User: How can a nanobody cover exposed hydrophobic side chains while accommodating the charges around them? That is the problem at this site on archaeal formylmethanofuran dehydrogenase subunit D.

Target: MRVTIVTFRDIFQSEVQEVDRFGEDYRRMSAVVFLDKSDAAKAGIKDGSNVLVESDNGRVVVVARISDDAHPGLAFMPNSPWSNRLVPAETDDTRIPSYKSISATVSVTDDKVPTVEDLLRELVS

Starting nanobody: QLQLVESGGGLVQAGGSMRLSCAASRNFVLYTMGWHRQAPGKQRELVAKIYLTLTKYADSVKGRFTISRDNTKNTVYLQMNSLKVEDTAVYYCAAVSQINGEDYWGQGTQVTVSS

Co-folded model of the target and the binder:
């Protein structure tokens, strides 16, 4: 299923900065994609399912959440180490002050959501 | 437009318990949901908030109040135990959008704790 993903800055994240960025709480907040209900239904994606997100620049496994604020063809992800796997490593788009727009496919997977350590290991390798 | 309607307030004796409910007009998974309160002559203060699985509480209510959510009913709860007279206030449900930072407020529900 192809969607446009808009990334956003997590407002609650500033209040949980005491949370270890290598911890499970940070991963649960950050390794997510918010999908439209009709898009998720067409792709067989249930709320809480692991999904593979693929762009021209990379791929990442995250948890899907269904949101009434998403729309058909439009999804949301927080800015994070996970969503950064979907964009060029060096790109700084100064014309989009708080989000990036990413064309990607989303599909159900049995694969596990990576830890921050997993993501860092893949960059070095 | 997200609409919030509080219920469950009323009169309760000190040491008692009460549960507030906040019904949202739509799914709020992309919102920080919270409870605030305002006592007469005082500024509105945060009581508790929740986003996804994470919660935060004011120090004055920790261990006594619990915020929770039921996403299937689009409802947020505040369970208030061991109530004190100083908990007397109008309690407001609030939602803050993670996407654009806009906030939405209910009209409030009165909680009165008698000694």
């Amino acid at each position: 299923m192809r969607v446009t993903i808009v990334t956003f800055r997590d407002i609650f994240q500033s209040e949980v900065q005491e949370v270890d960025r290598f911890g499970e709480d940070y991963r649960r907040m950050s390794a997510v994609v918010f999908l439209d209900k009709s898009d998720a239904a067409k792709a067989g994606i249930k709320d809480g399912s692991n999904v593979l997100v693929e762009s021209d620049n990379g791929r990442v496994v995250v948890v899907a959440r269904i949101s009434d604020d998403a729309h058909p063809g439009l999804a949301f992800m927080p800015n994070s180490p996970w969503s950064n796997r979907l964009v060029p490593a060096e790109t700084d788009d100064t014309r989009i002050p708080s989000y990036k727009s990413i064309s990607a496919t989303v599909s159900v997977t049995d694969d596990k959501v990576p830890t921050v350590e997993d993501l860092l290991r893949e960059l070095v390798s | 437009q997200l609409q919030l309607v509080e219920s469950g307030g009323g009169l309760v004796q000190a040491g008692g318990s009460m549960r507030l409910s906040c019904a949202a007009s739509r799914n709020f998974v992309l919102y920080t949901m919270g409870w605030h309160r305002q006592a007469p002559g005082k500024q509105r203060e945060l009581v508790a908030k929740i986003y996804l699985t994470l919660t935060k509480y004011a120090d004055s209510v920790k261990g006594r109040f619990t915020i929770s959510r039921d996403n299937t009913k689009n409802t947020v709860y505040l369970q208030m135990n061991s109530l004190k007279v100083e908990d007397t206030a109008v309690y407001y449900c609030a939602a803050v959008s993670q996407i654009n930072g806009e906030d939405y407020w209910g009209q409030g529900t009165q909680v009165t704790v008698s000694s």

Expert: It has to combine nonpolar packing with well-placed polar groups. The structures and binding effects here, however believable, are computed rather than measured. Numbering is sequential along each chain, not by an antibody scheme. Mutations are always in the template, the best binder so far.

User: Binder Asn27 hydrogen-bonds to target Ile66 and Asp68, while Val29 rests against target Phe34, Arg65 and Ser67. Does mutating asparagine 27 to leucine and valine 29 to glutamine sacrifice binding strength?

Expert: Yes, predicted strength falls sharply. No reliable pose emerges, but leucine cannot make side-chain hydrogen bonds, and glutamine may suit target Phe34 poorly.

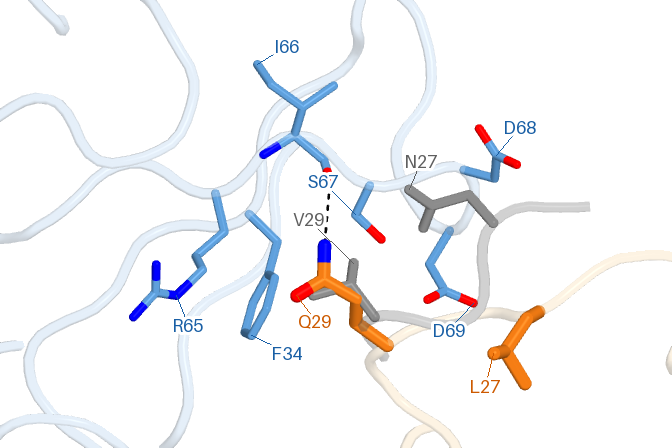
Asparagine 27 to leucine and valine 29 to glutamine (old gray, new orange), with target Phe34, Ile66 and Asp68 (blue). In every panel, a dashed line is a polar contact in that particular model; only those that persist from model to model count as bonds in the text.

User: Binder Thr32 touches target Phe12. How would threonine 32 to methionine, with valine 29 to tryptophan beside target Phe34, change the interaction?

Expert: It is predicted to weaken greatly, leaving the binder's placement uncertain. Both replacements are larger, so crowding is plausible.

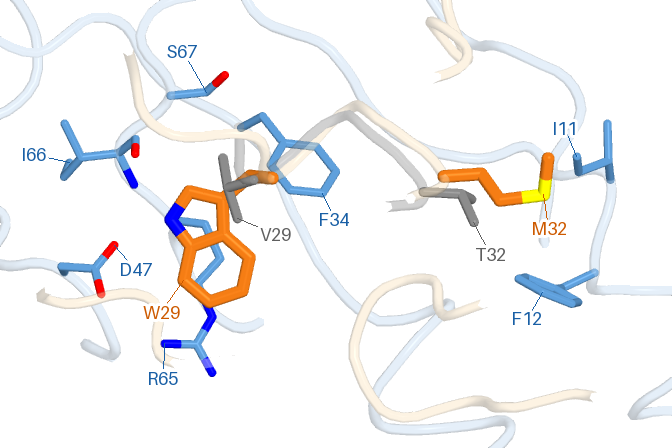
Valine 29 to tryptophan and threonine 32 to methionine, with target Phe12 and Phe34.

User: Binder Leu30 meets target Phe8, Phe34 and Ser67, and Tyr31 hydrogen-bonds to target Asp69. What's the outcome of leucine 30 to glutamine plus tyrosine 31 to asparagine?

Expert: A large predicted reduction. Gln30 hydrogen-bonds to target Ser67 and reaches Phe76 but loses Phe8, while Asn31 only grazes target Asp69. Placing an amide among aromatic rings may cost more than its hydrogen bond repays.

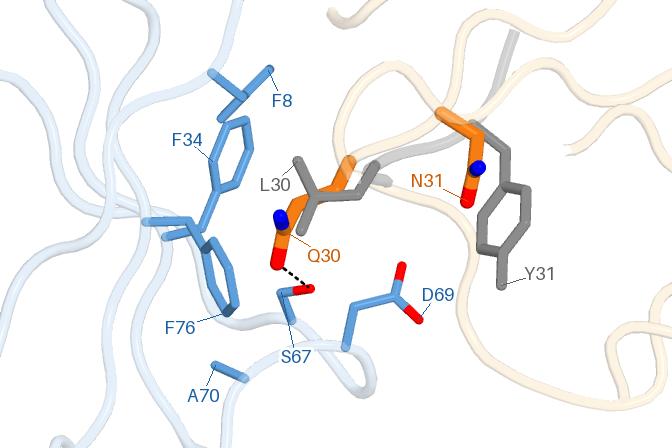
Leucine 30 to glutamine and tyrosine 31 to asparagine, with target Phe8, Phe34, Ser67 and Asp69.

User: Binder Thr53 hydrogen-bonds to target Arg28, and Val96 has no stable contact. Does threonine 53 to aspartate with valine 96 to threonine sacrifice strength?

Expert: No, predicted strength improves, and this mutant becomes the template. Asp53 hardly meets target Arg28, so a salt bridge is an unlikely explanation. Thr96 now touches target Ile11, and binder Asn27 gains a hydrogen bond to the backbone of target Asp68; either may help.

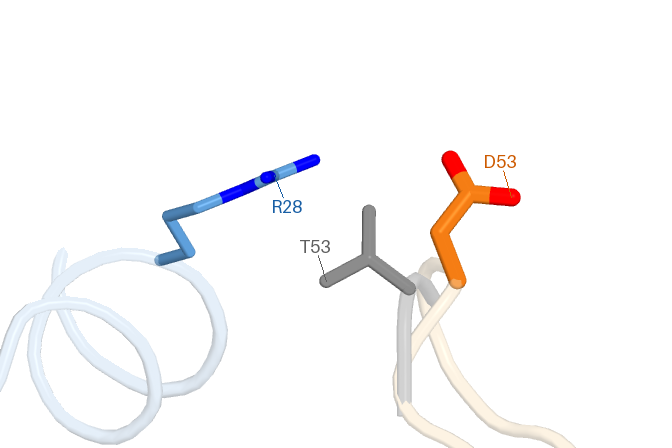
Threonine 53 to aspartate, with target Arg28.

User: Binder Arg26 and Lys49 form salt bridges with target Asp69 and Glu15, respectively. How would arginine 26 to lysine and lysine 49 to tyrosine change the interaction?

Expert: Modelled binding becomes much weaker, with no dependable pose. Tyrosine removes a charge facing target Glu15, and lysine may not match arginine's reach.

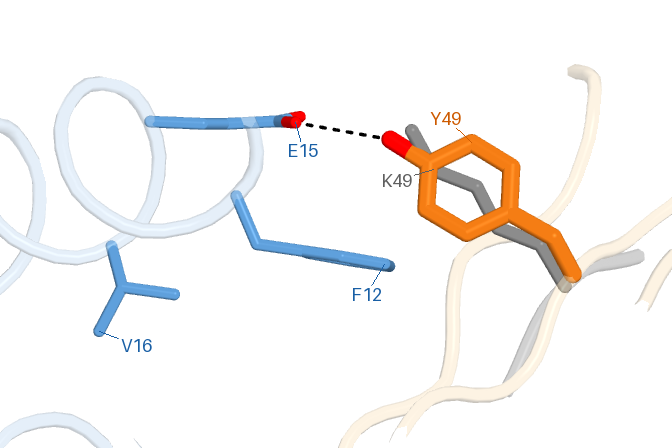
Lysine 49 to tyrosine, with target Phe12, Glu15 and Val16.

User: What's the outcome of tyrosine 31 to isoleucine and threonine 96 to valine, where the template touches target Asp69 and Ile11, respectively?

Expert: A steep predicted reduction. New contacts are uncertain, but both mutations remove a hydroxyl, and losing the hydrogen bond to target Asp69 may contribute.

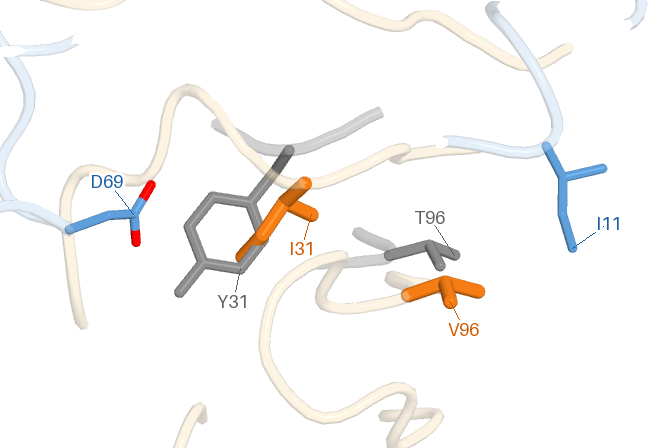
Tyrosine 31 to isoleucine and threonine 96 to valine, with target Ile11 and Asp69.

User: Binder Gln98 lies against target Phe8 and hydrogen-bonds to the backbone of target Ile11. Does glutamine 98 to methionine, with valine 29 to phenylalanine beside target Phe34, sacrifice strength?

Expert: Yes, a great deal, by prediction. Phe29 contacts target Phe34, Asp47, Arg65 and Ile66, and Met98 meets target Phe8 and Asp10 without the hydrogen bond. Binder Leu52 loses target Met29 and Phe34, suggesting disturbed packing nearby.

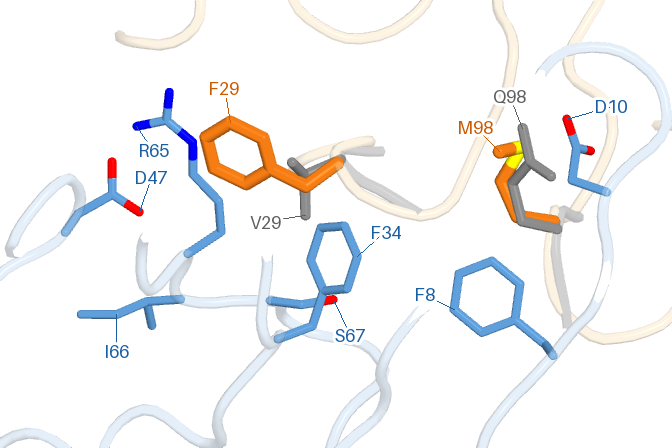
Valine 29 to phenylalanine and glutamine 98 to methionine, with target Phe8, Asp10 and Phe34.

User: Binder Asn27 bonds to the target backbone at Ile66 and Asp68, and Leu30 touches target Phe8 and Phe34. How would asparagine 27 to arginine and leucine 30 to valine change the interaction?

Expert: It is expected to weaken severely, and no trustworthy pose is found. Arginine may be too long for those bonds, and valine too short to span the rings.

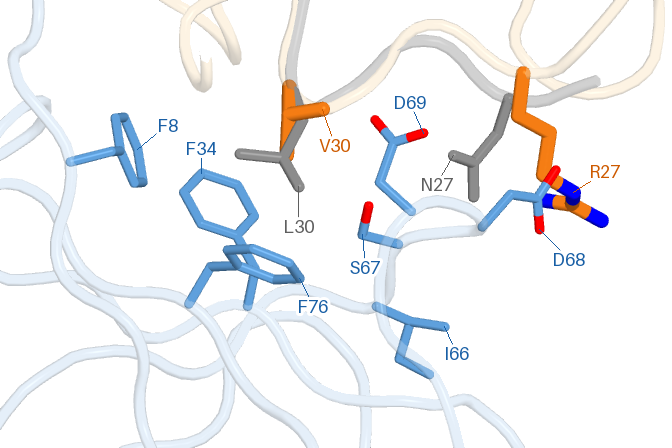
Asparagine 27 to arginine and leucine 30 to valine, with target Phe8, Phe34, Ile66 and Asp68.

User: Binder Leu52 sits against target Met29 and Phe34. What's the outcome of leucine 52 to tyrosine, with glutamine 98 to leucine beside target Phe8 and Ile11?

Expert: A predicted reduction. Tyr52 only brushes target Arg28 and Arg65, while Leu98 touches target Phe8 and Asp10 but lacks the hydrogen bond. These losses seem to outweigh a new salt bridge from binder Lys56 to target Glu15.

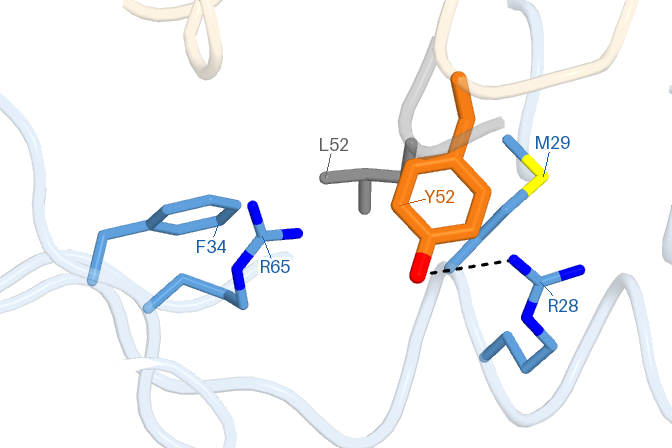
Leucine 52 to tyrosine, with target Arg28, Met29, Phe34 and Arg65.

User: Binder Leu54 contacts target Phe12, Asp25 and Met29, and Ile99 contacts target Phe8 and Phe76. Does leucine 54 to valine with isoleucine 99 to leucine sacrifice strength?

Expert: No, computed strength improves, and both mutations enter the template. Each position keeps its partners, so the contacts don't explain the gain.

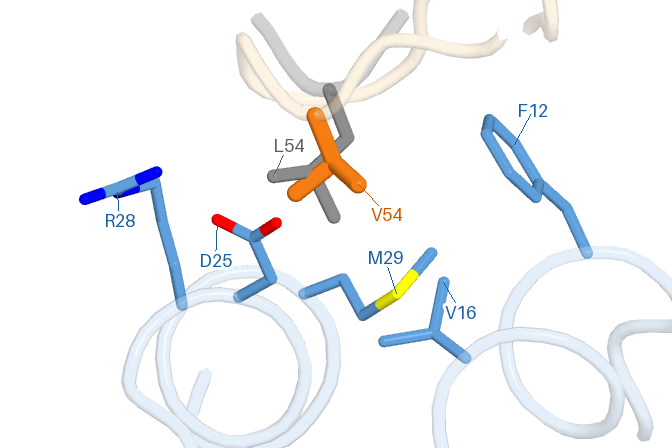
Leucine 54 to valine, with target Phe12, Asp25 and Met29.

User: Binder Val29 still meets target Phe34, Arg65 and Ser67, while Tyr31 now only skims target Asp69. How would valine 29 to lysine and tyrosine 31 to asparagine change the interaction?

Expert: It weakens greatly in the prediction. Lys29 gains a salt bridge to target Asp47 and a hydrogen bond to the backbone of target Ile66, while Asn31 scarcely reaches target Asp69. The new bonds may not repay stripping water from lysine.

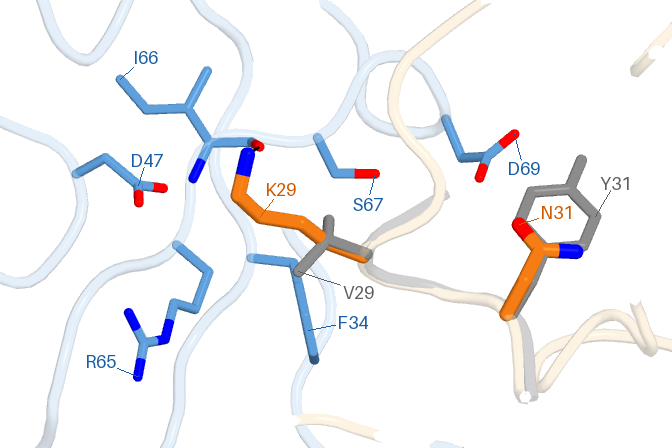
Valine 29 to lysine and tyrosine 31 to asparagine, with target Phe34, Asp47, Ile66 and Asp69.

User: Binder Val54 touches target Phe12, Asp25 and Met29, and Asp103 has no lasting partner. What's the outcome of valine 54 to leucine with aspartate 103 to threonine?

Expert: No meaningful predicted shift, so the template stays. Leu54 has the same neighbours and Thr103 gains none, suggesting that position 54 accepts either aliphatic residue.

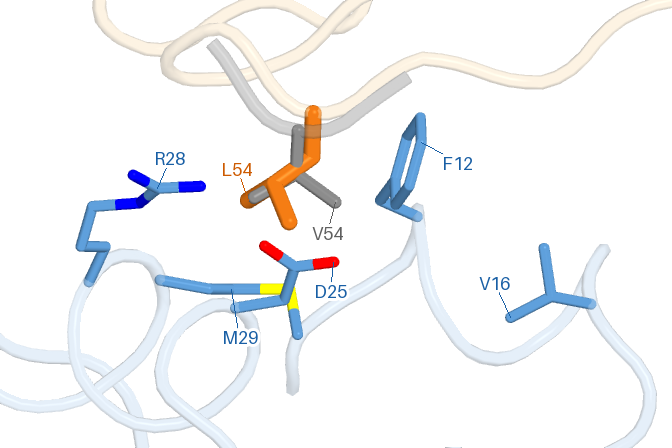
Valine 54 to leucine, with target Phe12, Asp25 and Met29.

User: Binder Tyr51 rests on target Phe12 and Met29, and Phe28 makes no consistent contact. Does phenylalanine 28 to threonine with tyrosine 51 to methionine sacrifice strength?

Expert: No, predicted strength improves, making this mutant the template. Met51 adds target Phe34, perhaps because a flexible chain fits between the rings, although binder Val29 and Val54 shed some contacts. Thr28 stays off the target but could affect loop shape, so neither mutation earns sole credit.

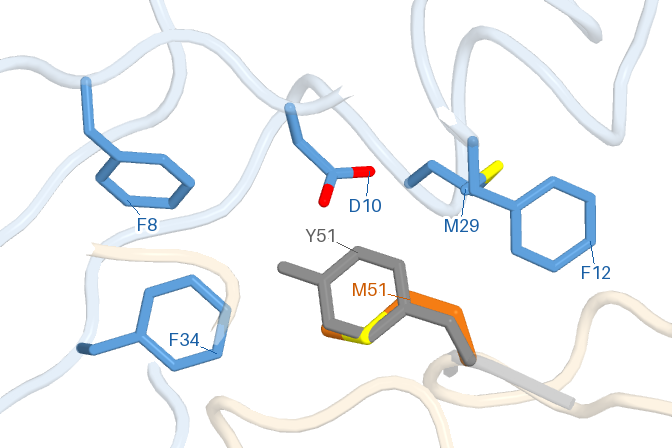
Tyrosine 51 to methionine, with target Phe12, Met29 and Phe34.

User: Binder Leu30 and Met51 share target Phe34 and touch target Phe8 and Phe12, respectively. How would leucine 30 to glycine and methionine 51 to tyrosine change the interaction?

Expert: It is predicted to weaken sharply. Tyr51 keeps methionine's partners, but Gly30 retains only a glancing contact with target Phe34, probably leaving a hydrophobic gap.

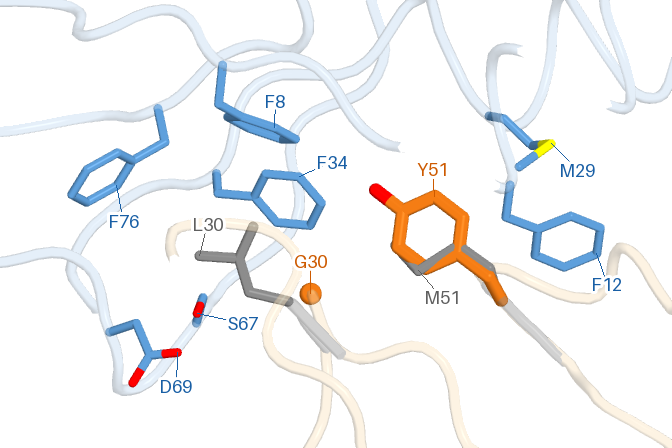
Leucine 30 to glycine and methionine 51 to tyrosine, with target Phe8, Phe12 and Phe34.

User: Binder Val54 now meets target Asp25 and Met29, and Gln98 meets target Phe8 and Asp10. What's the outcome of valine 54 to phenylalanine with glutamine 98 to valine?

Expert: A large computed reduction. Phe54 lies against target Phe8, Ile11, Phe12, Glu15 and Phe34, and Val98 against target Val6 and Phe8. Binder Thr32 and Lys56 lose target Phe12, suggesting a shift to a less favorable pose.

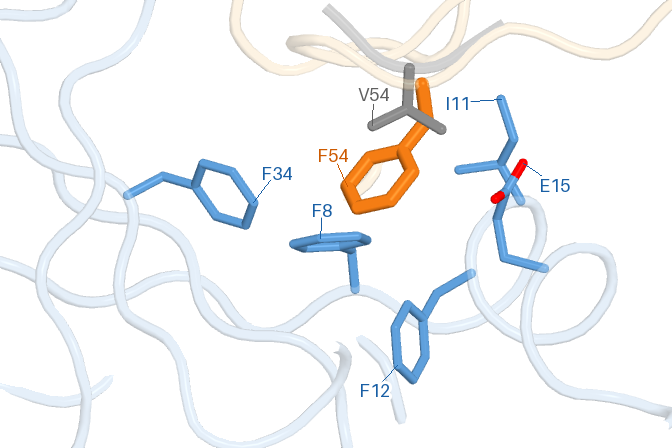
Valine 54 to phenylalanine, with the old binder overlaid on the new pose beside target Phe8, Phe12 and Phe34.

User: Binder Thr28 has no regular partner, while Met51 touches target Phe12, Met29 and Phe34. Does threonine 28 to isoleucine with methionine 51 to tyrosine sacrifice strength?

Expert: Yes, much predicted strength is lost. Ile28 remains out of steady contact, Tyr51 misses target Phe34, and binder Asn27 loses its hydrogen bond to target Ile66. Either mutation might unsettle the first binding loop, CDR1.

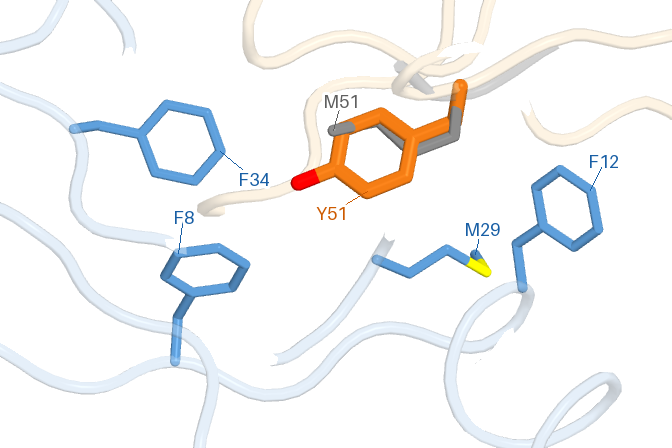
Methionine 51 to tyrosine, with target Phe8, Phe12, Met29 and Phe34.

User: Which design comes out best?

Expert: The one carrying phenylalanine 28 to threonine, tyrosine 51 to methionine, threonine 53 to aspartate, leucine 54 to valine, valine 96 to threonine and isoleucine 99 to leucine. It is predicted to bind far better than the start, with a confidently modelled interface.

Final nanobody: QLQLVESGGGLVQAGGSMRLSCAASRNTVLYTMGWHRQAPGKQRELVAKIMLDVTKYADSVKGRFTISRDNTKNTVYLQMNSLKVEDTAVYYCAATSQLNGEDYWGQGTQVTVSS

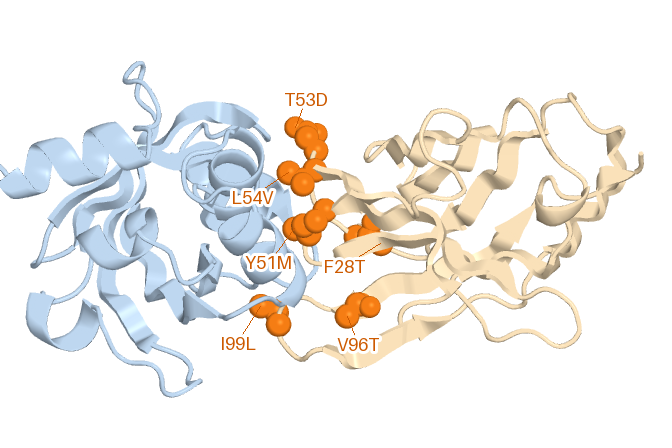
The final complex, with the target pale blue, the binder pale orange and side chains that differ from the start as orange spheres.

User: What does this target want from a binder?

Expert: The predictions favor medium-sized, nonaromatic hydrophobic side chains over target Phe8, Phe12, Met29, Phe34 and Phe76. The binder supplies Val29, Leu30, Met51, Leu52, Leu99 and valine or leucine at 54.

Around that patch they favor polar partners: binder Asn27 for the backbone of target Ile66, binder Arg26 and Tyr31 for target Asp69, and binder Lys49 and Lys56 for target Glu15. They also favor keeping binder Gln98 beside target Phe8.

Because the mutations come in pairs, individual preferences are inferences. Still, the predictions argue against aromatic rings at binder positions 29, 52 and 54, long polar side chains at 29, smaller or polar ones at 30, and giving up the surrounding hydrogen bonds and salt bridges.